# Designing a minibinder for acylphosphatase

The target is an acylphosphatase from unclassified Elusimicrobiota.

Target sequence: MLKYRIIVTGRVQGIGYRYFVVNAAKKYCITGWVRNLLSEQVEALAEGEEADINDFLEYIKTKHPYALVKNVTCSKSEIKKPEFSDFRVNF

Starting binder: NKRREKARKALVRVLKNYGFDDPVDFVKKVVEEIDVELFYKVMKEAEKEGLTEEEIDKILDEAYKILEALEAQ

Here is the predicted structure of the unmutated complex.
């Protein structure tokens, strides 16, 4: 299974984007967290199988009707088991 | 503190127009059902009442923490 650290750049704060990401994570069986950064970006850590993470990424890039996602950067690593048992907003 | 309470009361008034008793109920619906259009409408109506995005986000973040605490029981 994989762990992705994700940075989303664009108009992604103040529109419920973090809650949208939490719901998407549940839909695709992703564990981890999401938070707002001071730079008006959103950061997420996502753990799951590669196919599930790929679907999750496509969903959060394209399916919020009010978000304007300009760029998504990722770094990935292999893990044996998830570090998190759920997916939540991190403050 | 009085400003925060005034802001919370204003947001609650807006939320009641959409059928929610308080911010915790609203956040629960958004997280569970992912109603982004409802979220957007509430944010825009609250801004018309004079609330800033920062004030609204802070109130909703507090509501999310309460929701998480309730679900951990």
């Amino acid at each position: 299974m994989l762990k992705y650290r994700i940075i989303v750049t664009g108009r992604v704060q103040g529109i419920g984007y973090r809650y949208f990401v939490v719901n998407a994570a549940k839909k695709y069986c992703i564990t981890g967290w999401v938070r707002n950064l001071l730079s008006e970006q959103v950061e997420a850590l996502a753990e799951g199988e590669e196919a599930d993470i790929n679907d999750f990424l496509e969903y959060i890039k394209t399916k919020h009707p009010y978000a304007l996602v300009k760029n998504v950067t990722c770094s990935k690593s292999e893990i044996k088991k998830p570090e998190f048992s759920d997916f939540r907003v991190n403050f | 503190n009085k400003r925060r309470e005034k802001a919370r009361k204003a947001l609650v008034r807006v939320l009641k127009n959409y059928g929610f008793d308080d911010p915790v109920d609203f956040v629960k619906k958004v997280v569970e059902e992912i109603d982004v259009e409802l979220f957007y409408k509430v944010m825009k109506e609250a801004e018309k009442e004079g609330l800033t995005e920062e004030e609204i986000d802070k109130i909703l973040d507090e509501a999310y923490k309460i929701l998480e605490a309730l679900e951990a029981q």

All structures here are computed rather than measured, so every effect on binding is a prediction.

## Helices 3 and 4

Problem: Is changing the binder's tyrosine 40 to arginine and glutamate 68 to tyrosine likely to strengthen binding?

Solution: No, the effect is probably neutral. Arg40 still rests against the target's Tyr66, while Tyr68 keeps contact with the target's Arg88 and adds a hydrogen bond to it, without apparent benefit. The starting sequence remains the working design.

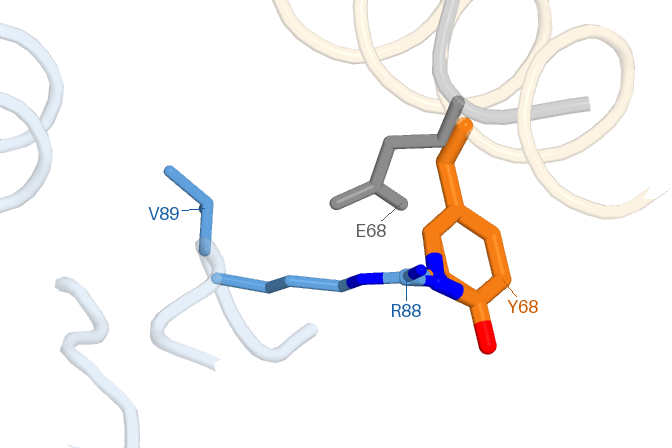
Glutamate 68 to tyrosine near target Arg88 and Val89, with the old side chain gray, the new one orange and target residues blue. These views use one predicted model apiece and draw its polar contacts as dashes; the description keeps to bonds found in a majority of the models.

Problem: What do glutamate 37 to proline and leucine 60 to glutamine do to predicted affinity?

Solution: They reduce it, and are dropped. Glu37 lay against the target's Tyr66 and Leu60 grazed its Tyr19, but the variant cannot be placed reliably. Proline may disturb helix 3, or polar glutamine may suit helix 4 poorly.

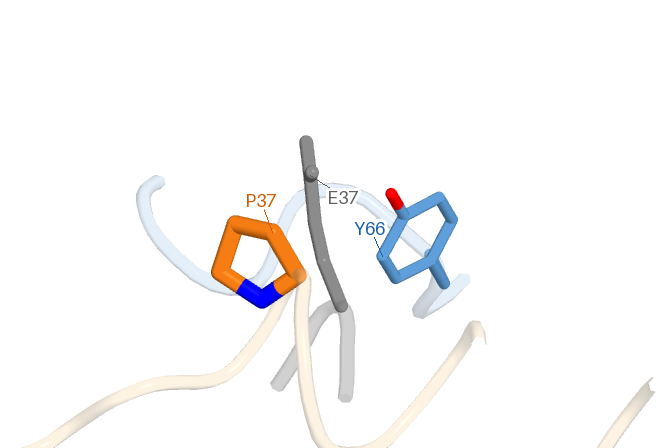
Glutamate 37 to proline, with target Tyr66.

Problem: Is the variant with valine 36 to phenylalanine, tyrosine 40 to histidine and methionine 43 to serine a stronger binder?

Solution: No, it is predicted to bind about as well, and is set aside. Phe36 keeps valine's contacts with target Phe20, His64 and Pro65 and also reaches Gly16 and Tyr19. His40 still meets target Tyr66. Possibly offsetting the extra packing, Ser43 loses a faint touch on target Gly14, Glu37 leaves target Tyr66, and binder Tyr64 loses its hydrogen bond to target Val89.

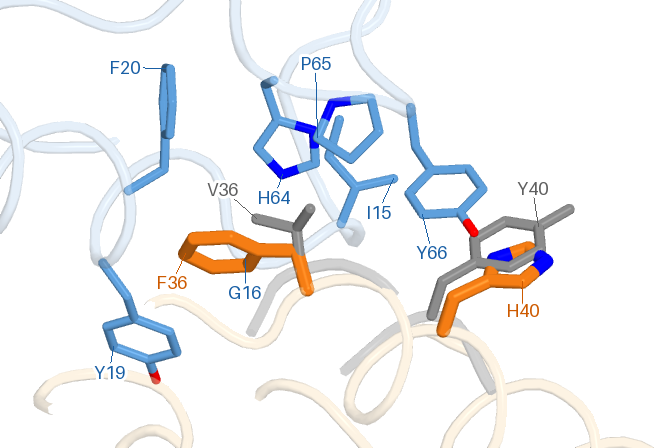
Valine 36 to phenylalanine and tyrosine 40 to histidine, with target Tyr19, Phe20, His64, Pro65 and Tyr66.

Problem: Are phenylalanine 39 to tyrosine and tyrosine 64 to phenylalanine together a gain or a loss for binding?

Solution: A predicted loss, so neither stays. Phe39 covered target Ile15, Gly16 and Tyr19. Tyr64 lay against target Tyr19, Val89 and Phe91, hydrogen-bonding to the Val89 backbone. No trustworthy pose emerges, but removing the hydroxyl at 64 or crowding one in at 39 could be responsible.

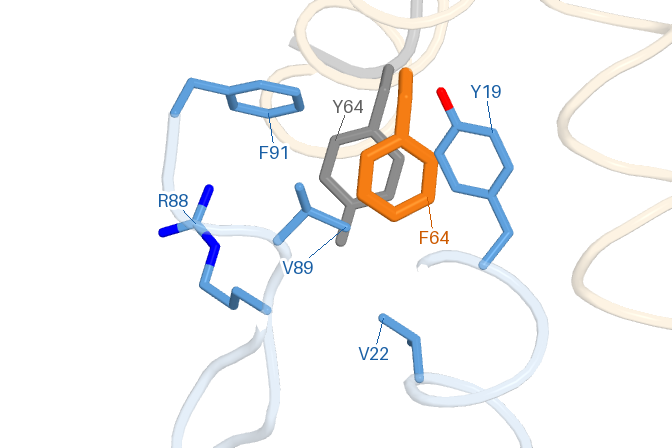
Tyrosine 64 to phenylalanine, with target Tyr19, Val89 and Phe91.

## Around the target's helix and neighboring loops

Problem: Are isoleucine 34 to valine and lysine 65 to glutamate likely to strengthen binding?

Solution: No, they are probably neutral, and the working design stands. In the binder's loop, the shorter Val34 keeps target Asn23 but loses Phe20. Glu65 lies on target Phe91 as lysine did, suggesting that this contact depends little on charge.

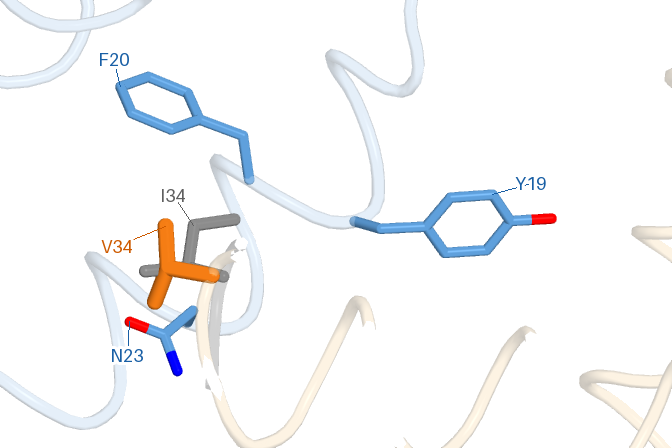
Isoleucine 34 to valine, with target Tyr19, Phe20 and Asn23.

Problem: How do tyrosine 40 to histidine and lysine 65 to phenylalanine affect predicted affinity?

Solution: They leave it about the same, and are not adopted. His40 preserves the contact with target Tyr66. Phe65 makes no lasting contact, although lysine reached target Phe91, and Val36 loses target Phe20. Neighboring aromatic rings do not necessarily stack.

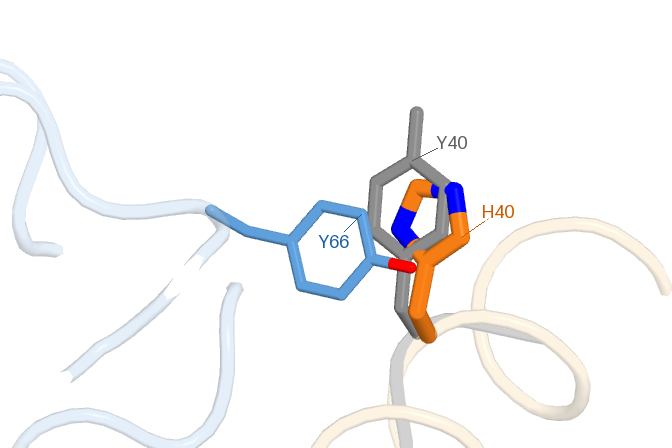
Tyrosine 40 to histidine, with target Tyr66.

Problem: Do valine 30 to tryptophan, valine 31 to leucine and phenylalanine 39 to tryptophan make a stronger binder?

Solution: No, modeled binding is similar, so the working design stays. In helix 2, Trp30 turns a glancing contact into packing against target Tyr19 and Phe20, while Leu31 keeps valine's contacts with Tyr19 and Asn23. Trp39 retains phenylalanine's contacts and hydrogen-bonds to the target's Ile15 backbone, but Val36 loses target Phe20. The bulk seems tolerated without being useful.

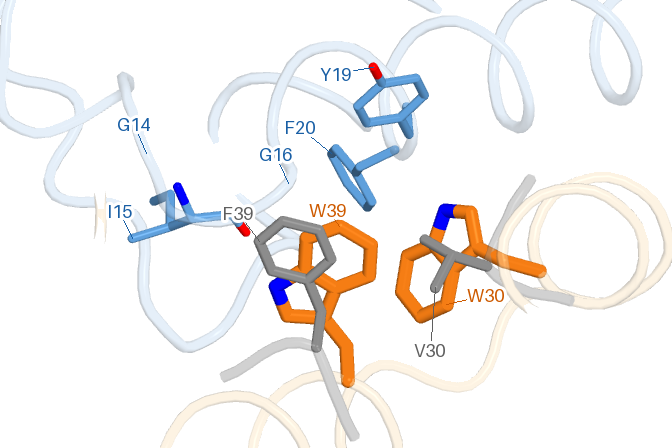
Phenylalanine 39 to tryptophan and valine 30 to tryptophan, with target Ile15, Gly16, Tyr19 and Phe20.

Problem: Would you call glutamate 37 to isoleucine, tyrosine 40 to histidine and aspartate 57 to glutamate a gain or a loss?

Solution: A predicted gain, and this variant becomes the working design. Ile37 and His40 both keep contact with target Tyr66, isoleucine offering its ring a more hydrophobic partner. Glu57, in helix 4, is longer than aspartate and hydrogen-bonds to the backbone of target Gly14, previously only brushed. Any of these may contribute.

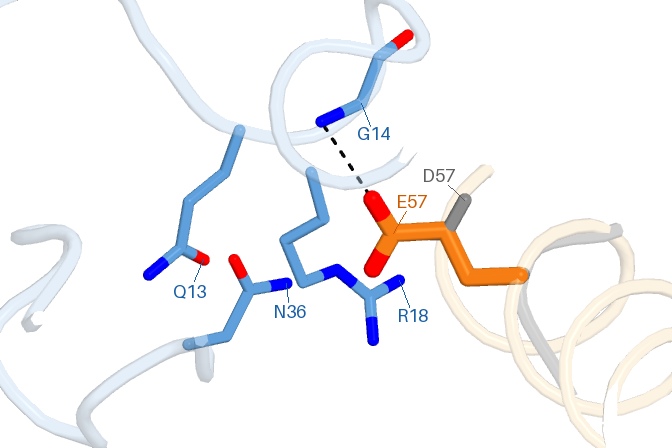
Aspartate 57 to glutamate, with target Gln13, Gly14, Arg18 and Asn36.

Problem: Are isoleucine 34 to glycine and valine 36 to phenylalanine likely to strengthen binding?

Solution: Yes, by a large predicted margin, and both join the working design. Gly34 gives up target Phe20 and scarcely meets Asn23, while Phe36 spreads across target Gly16, Tyr19, Phe20, His64 and Pro65. Binder Val31, Ile37 and Leu60 gain contacts with target Val22, Pro65 and Tyr19 respectively, though Val30 leaves Tyr19. Phe36 brought no gain in different company earlier, so perhaps glycine gives the loop room or flexibility to seat the ring.

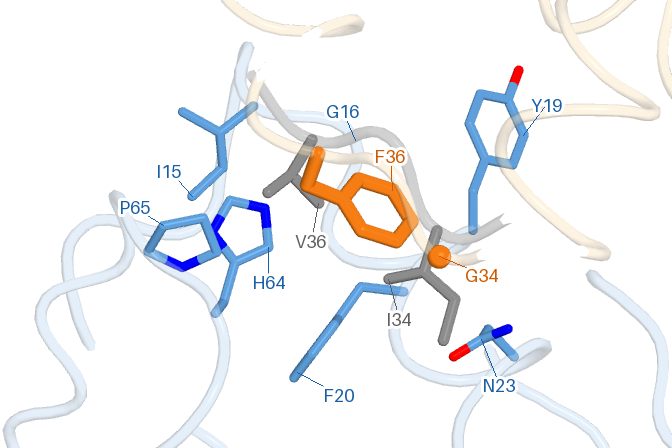
Valine 36 to phenylalanine and isoleucine 34 to glycine, with target Gly16, Tyr19, Phe20, Asn23, His64 and Pro65.

## Toward the target's C-terminal tail

Problem: What happens to predicted affinity with isoleucine 37 to valine, phenylalanine 39 to methionine and tyrosine 64 to serine?

Solution: It falls sharply, and the variant is discarded. Val37 keeps target Pro65 and adds Tyr66, but Met39 loses Ile15, and Ser64 retains only Tyr19, giving up Val89, its hydrogen bond and Phe91. Binder Phe36 also trades target His64 for Asn23. Although Met43 now reaches target Ile15, removing two rings probably leaves the interface underfilled.

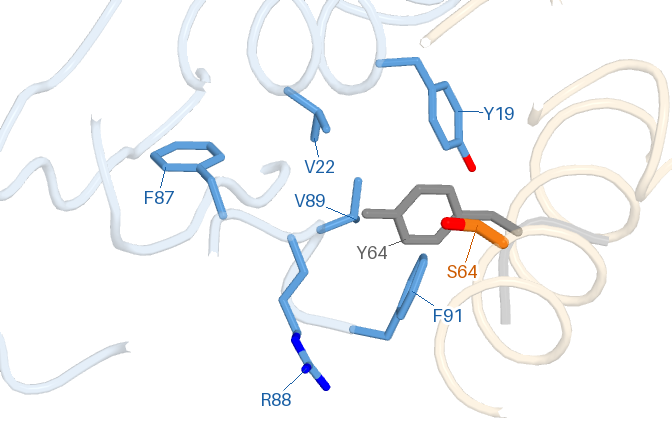
Tyrosine 64 to serine, with target Tyr19, Val89 and Phe91.

Problem: Is the variant with glutamate 32 to asparagine, glutamate 49 to alanine and lysine 65 to arginine a stronger binder?

Solution: No, it should bind about as well, and is not kept. Asn32 hydrogen-bonds to target Lys26, where glutamate only skimmed Asn23; such a bond at the rim may gain little over water. Position 49 stays out of contact, and Arg65 takes lysine's place on target Phe91.

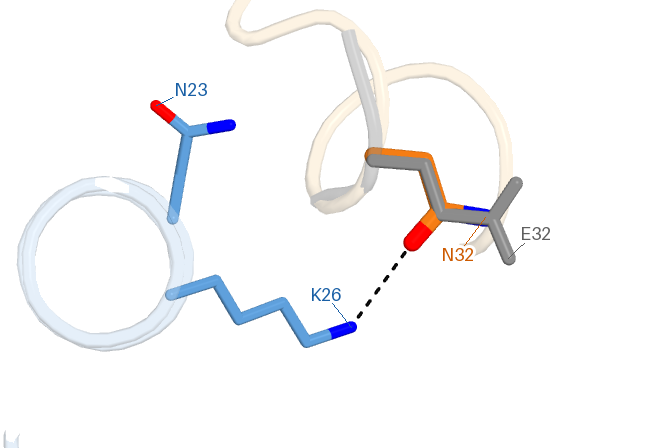
Glutamate 32 to asparagine, with target Asn23 and Lys26.

Problem: Do glycine 34 to valine, glutamate 68 to valine and alanine 72 to leucine amount to a gain or a loss?

Solution: A large predicted loss, so all are dropped. Val68 loses glutamate's contact with target Arg88, and Leu72 loses alanine's slight touch there. Val34 presses on target Asn23, while binder Val31 leaves Val22, Ile37 leaves Pro65 and Asp61 loses a backbone hydrogen bond to Tyr19. Filling the loop may undo the seating that glycine allowed.

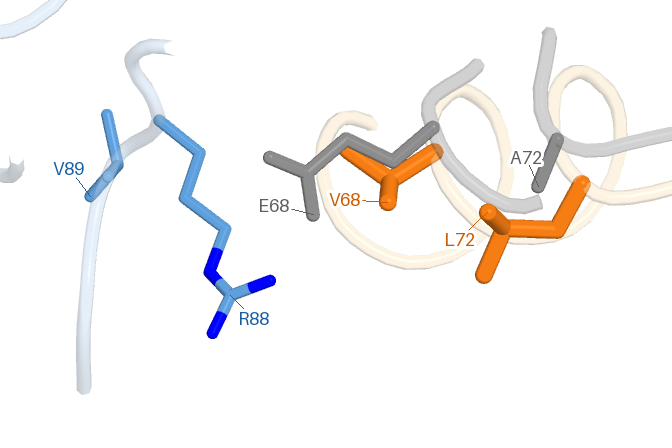
Glutamate 68 to valine and alanine 72 to leucine, with target Arg88 and Val89.

Problem: Are glutamate 33 to aspartate, leucine 60 to isoleucine and aspartate 61 to phenylalanine likely to strengthen binding?

Solution: No, they probably weaken it greatly, and none stays. Position 33 remains marginal, and Ile60 keeps its packing against target Tyr19 but loses a backbone hydrogen bond. Phe61 contacts target Val89 and Phe91, yet forfeits aspartate's salt bridge to Arg18 and hydrogen bonds to Tyr19, plausibly the main cost. Binder Tyr64 also loses Phe91 and its bond to Val89; new bonds to that backbone from Lys65 and Glu68 apparently cannot compensate.

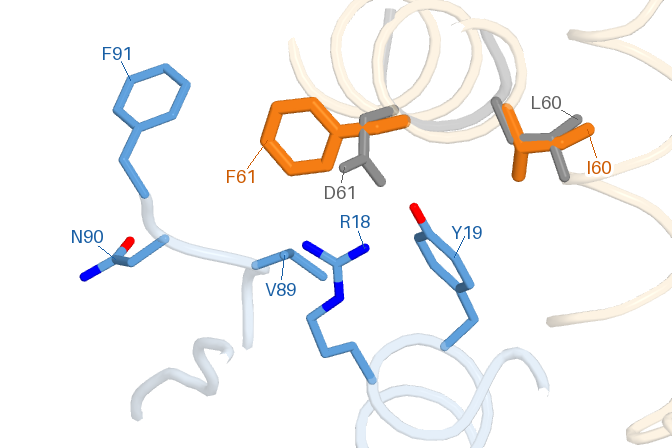
Aspartate 61 to phenylalanine and leucine 60 to isoleucine, with target Arg18, Tyr19, Val89 and Phe91.

## The central patch and its rim

Problem: What do phenylalanine 36 to tyrosine, methionine 43 to alanine and glutamate 68 to serine do to predicted affinity?

Solution: They reduce it steeply, and the working design stands. Tyr36 keeps target Phe20 and Pro65 but loses Gly16, Tyr19 and His64, suggesting that its hydroxyl fits poorly. Ala43 loses a faint contact with target Gly14, Ser68 hardly reaches Arg88, and Ile37 leaves Pro65, so the cost may be shared.

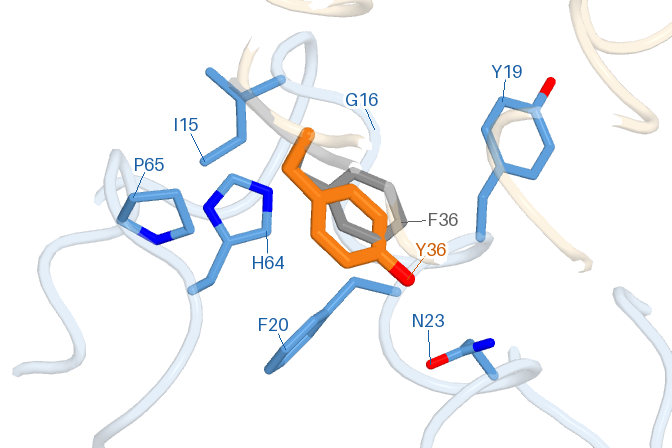
Phenylalanine 36 to tyrosine, with target Gly16, Tyr19, Phe20, His64 and Pro65.

Problem: Do lysine 65 to histidine and alanine 72 to glycine make a stronger binder?

Solution: No, it is predicted to be weaker, and is discarded. His65 still meets target Phe91, and Gly72 loses only a light touch on Arg88. These contacts hardly explain the decline, though glycine might loosen the end of helix 4.

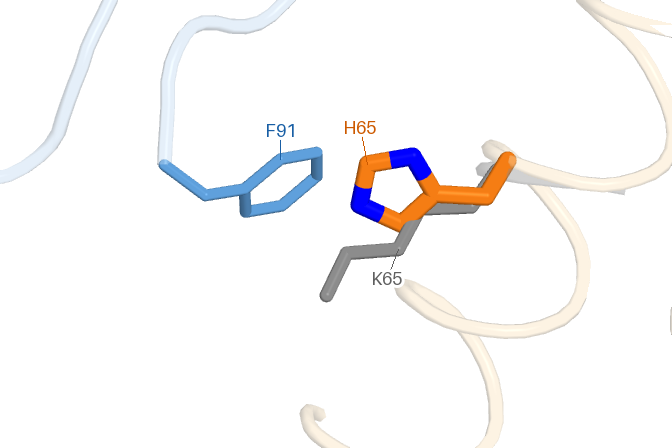
Lysine 65 to histidine, with target Phe91.

Problem: Are glycine 34 to leucine, phenylalanine 36 to aspartate and glutamate 57 to asparagine a gain or a loss?

Solution: A heavy predicted loss, so none is kept. Leu34 reaches target Phe20 and Asn23, but Asp36 abandons Gly16, Tyr19 and Phe20, touching only His64, Pro65 and Tyr66. Position 57 is marginal both before and after. Binder Val31, Ile37 and Leu60 also lose packing. A small charged group is probably a poor replacement for a ring on this hydrophobic patch.

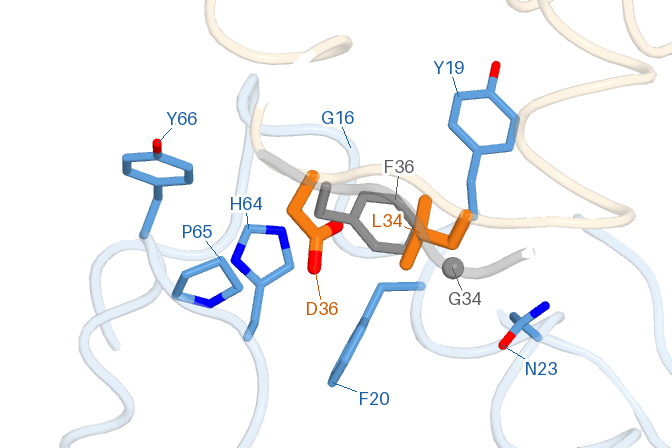
Phenylalanine 36 to aspartate and glycine 34 to leucine, with target Tyr19, Phe20, Asn23, His64 and Pro65.

Problem: Are valine 31 to serine and histidine 40 to leucine likely to strengthen binding?

Solution: No, they probably weaken it severely, and are dropped. Ser31 keeps the backbone hydrogen bond to target Asn23 but loses Tyr19 and Val22, and binder Leu60 also leaves Tyr19. Leu40 still meets target Tyr66. Since leucine was tolerated at 31, lost hydrophobic bulk is a plausible cause.

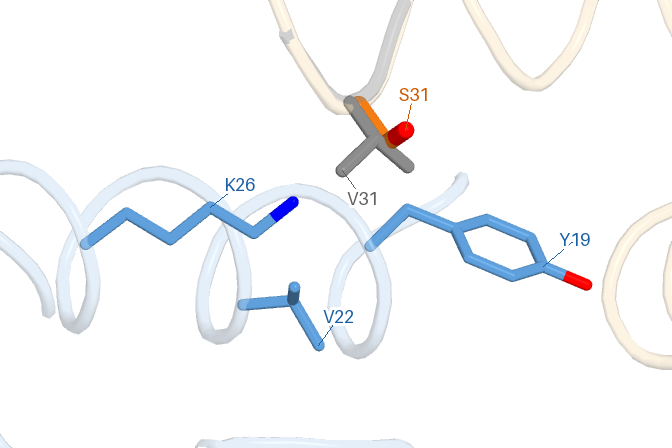
Valine 31 to serine, with target Tyr19, Val22 and Lys26.

Problem: How do glutamate 33 to arginine, isoleucine 37 to tyrosine and glutamate 53 to serine affect predicted affinity?

Solution: They leave it essentially unchanged, and are not adopted. Arg33, like glutamate, only grazes target Asn23, and Ser53 loses a slight contact with Gly14. Tyr37 keeps target Pro65 and adds Tyr66, suggesting an accommodating edge.

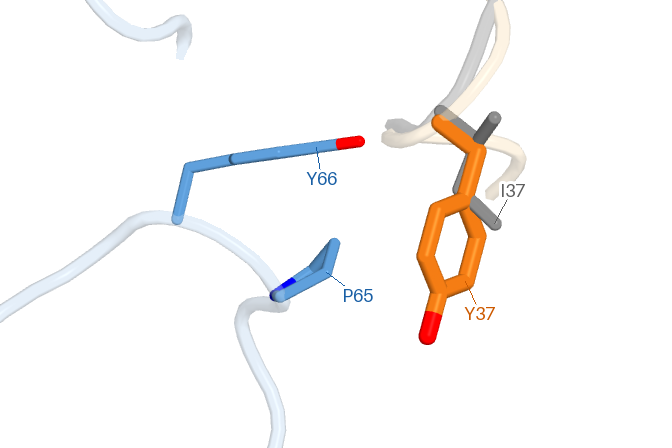
Isoleucine 37 to tyrosine, with target Pro65 and Tyr66.

## The whole interface

The best design carries isoleucine 34 to glycine, valine 36 to phenylalanine, glutamate 37 to isoleucine, tyrosine 40 to histidine and aspartate 57 to glutamate. It is predicted to bind far better than the start, with a confidently modeled interface.

Final binder: NKRREKARKALVRVLKNYGFDDPVDFVKKVVEEGDFILFHKVMKEAEKEGLTEEEIEKILDEAYKILEALEAQ

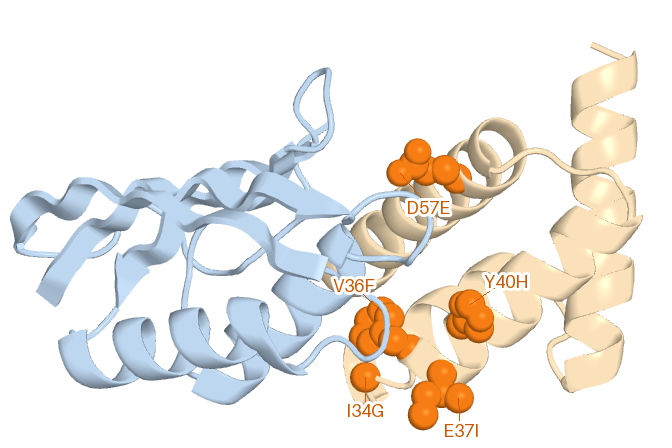
The final complex, with the target pale blue, the binder pale orange and side chains that differ from the start as orange spheres.

The predictions favor hydrophobic cover around the target's Tyr19 and Phe20: valine or leucine at binder position 31, phenylalanine at 36 paired with glycine at 34, a large ring at 39 and leucine at 60. On helix 4, they favor Asp61 for its salt bridge to target Arg18 and hydrogen bonds to Tyr19, Tyr64 against target Val89 and Phe91, and a side chain at 68 long enough to reach Arg88. Binder positions 37, 40 and 65 accept more variety, though not every replacement.

Because substitutions came in groups, the cautions are inferences: avoid refilling position 34 beside Phe36, putting polar groups at 31 or 36, removing the rings at 39 and 64, or losing the acid at 61.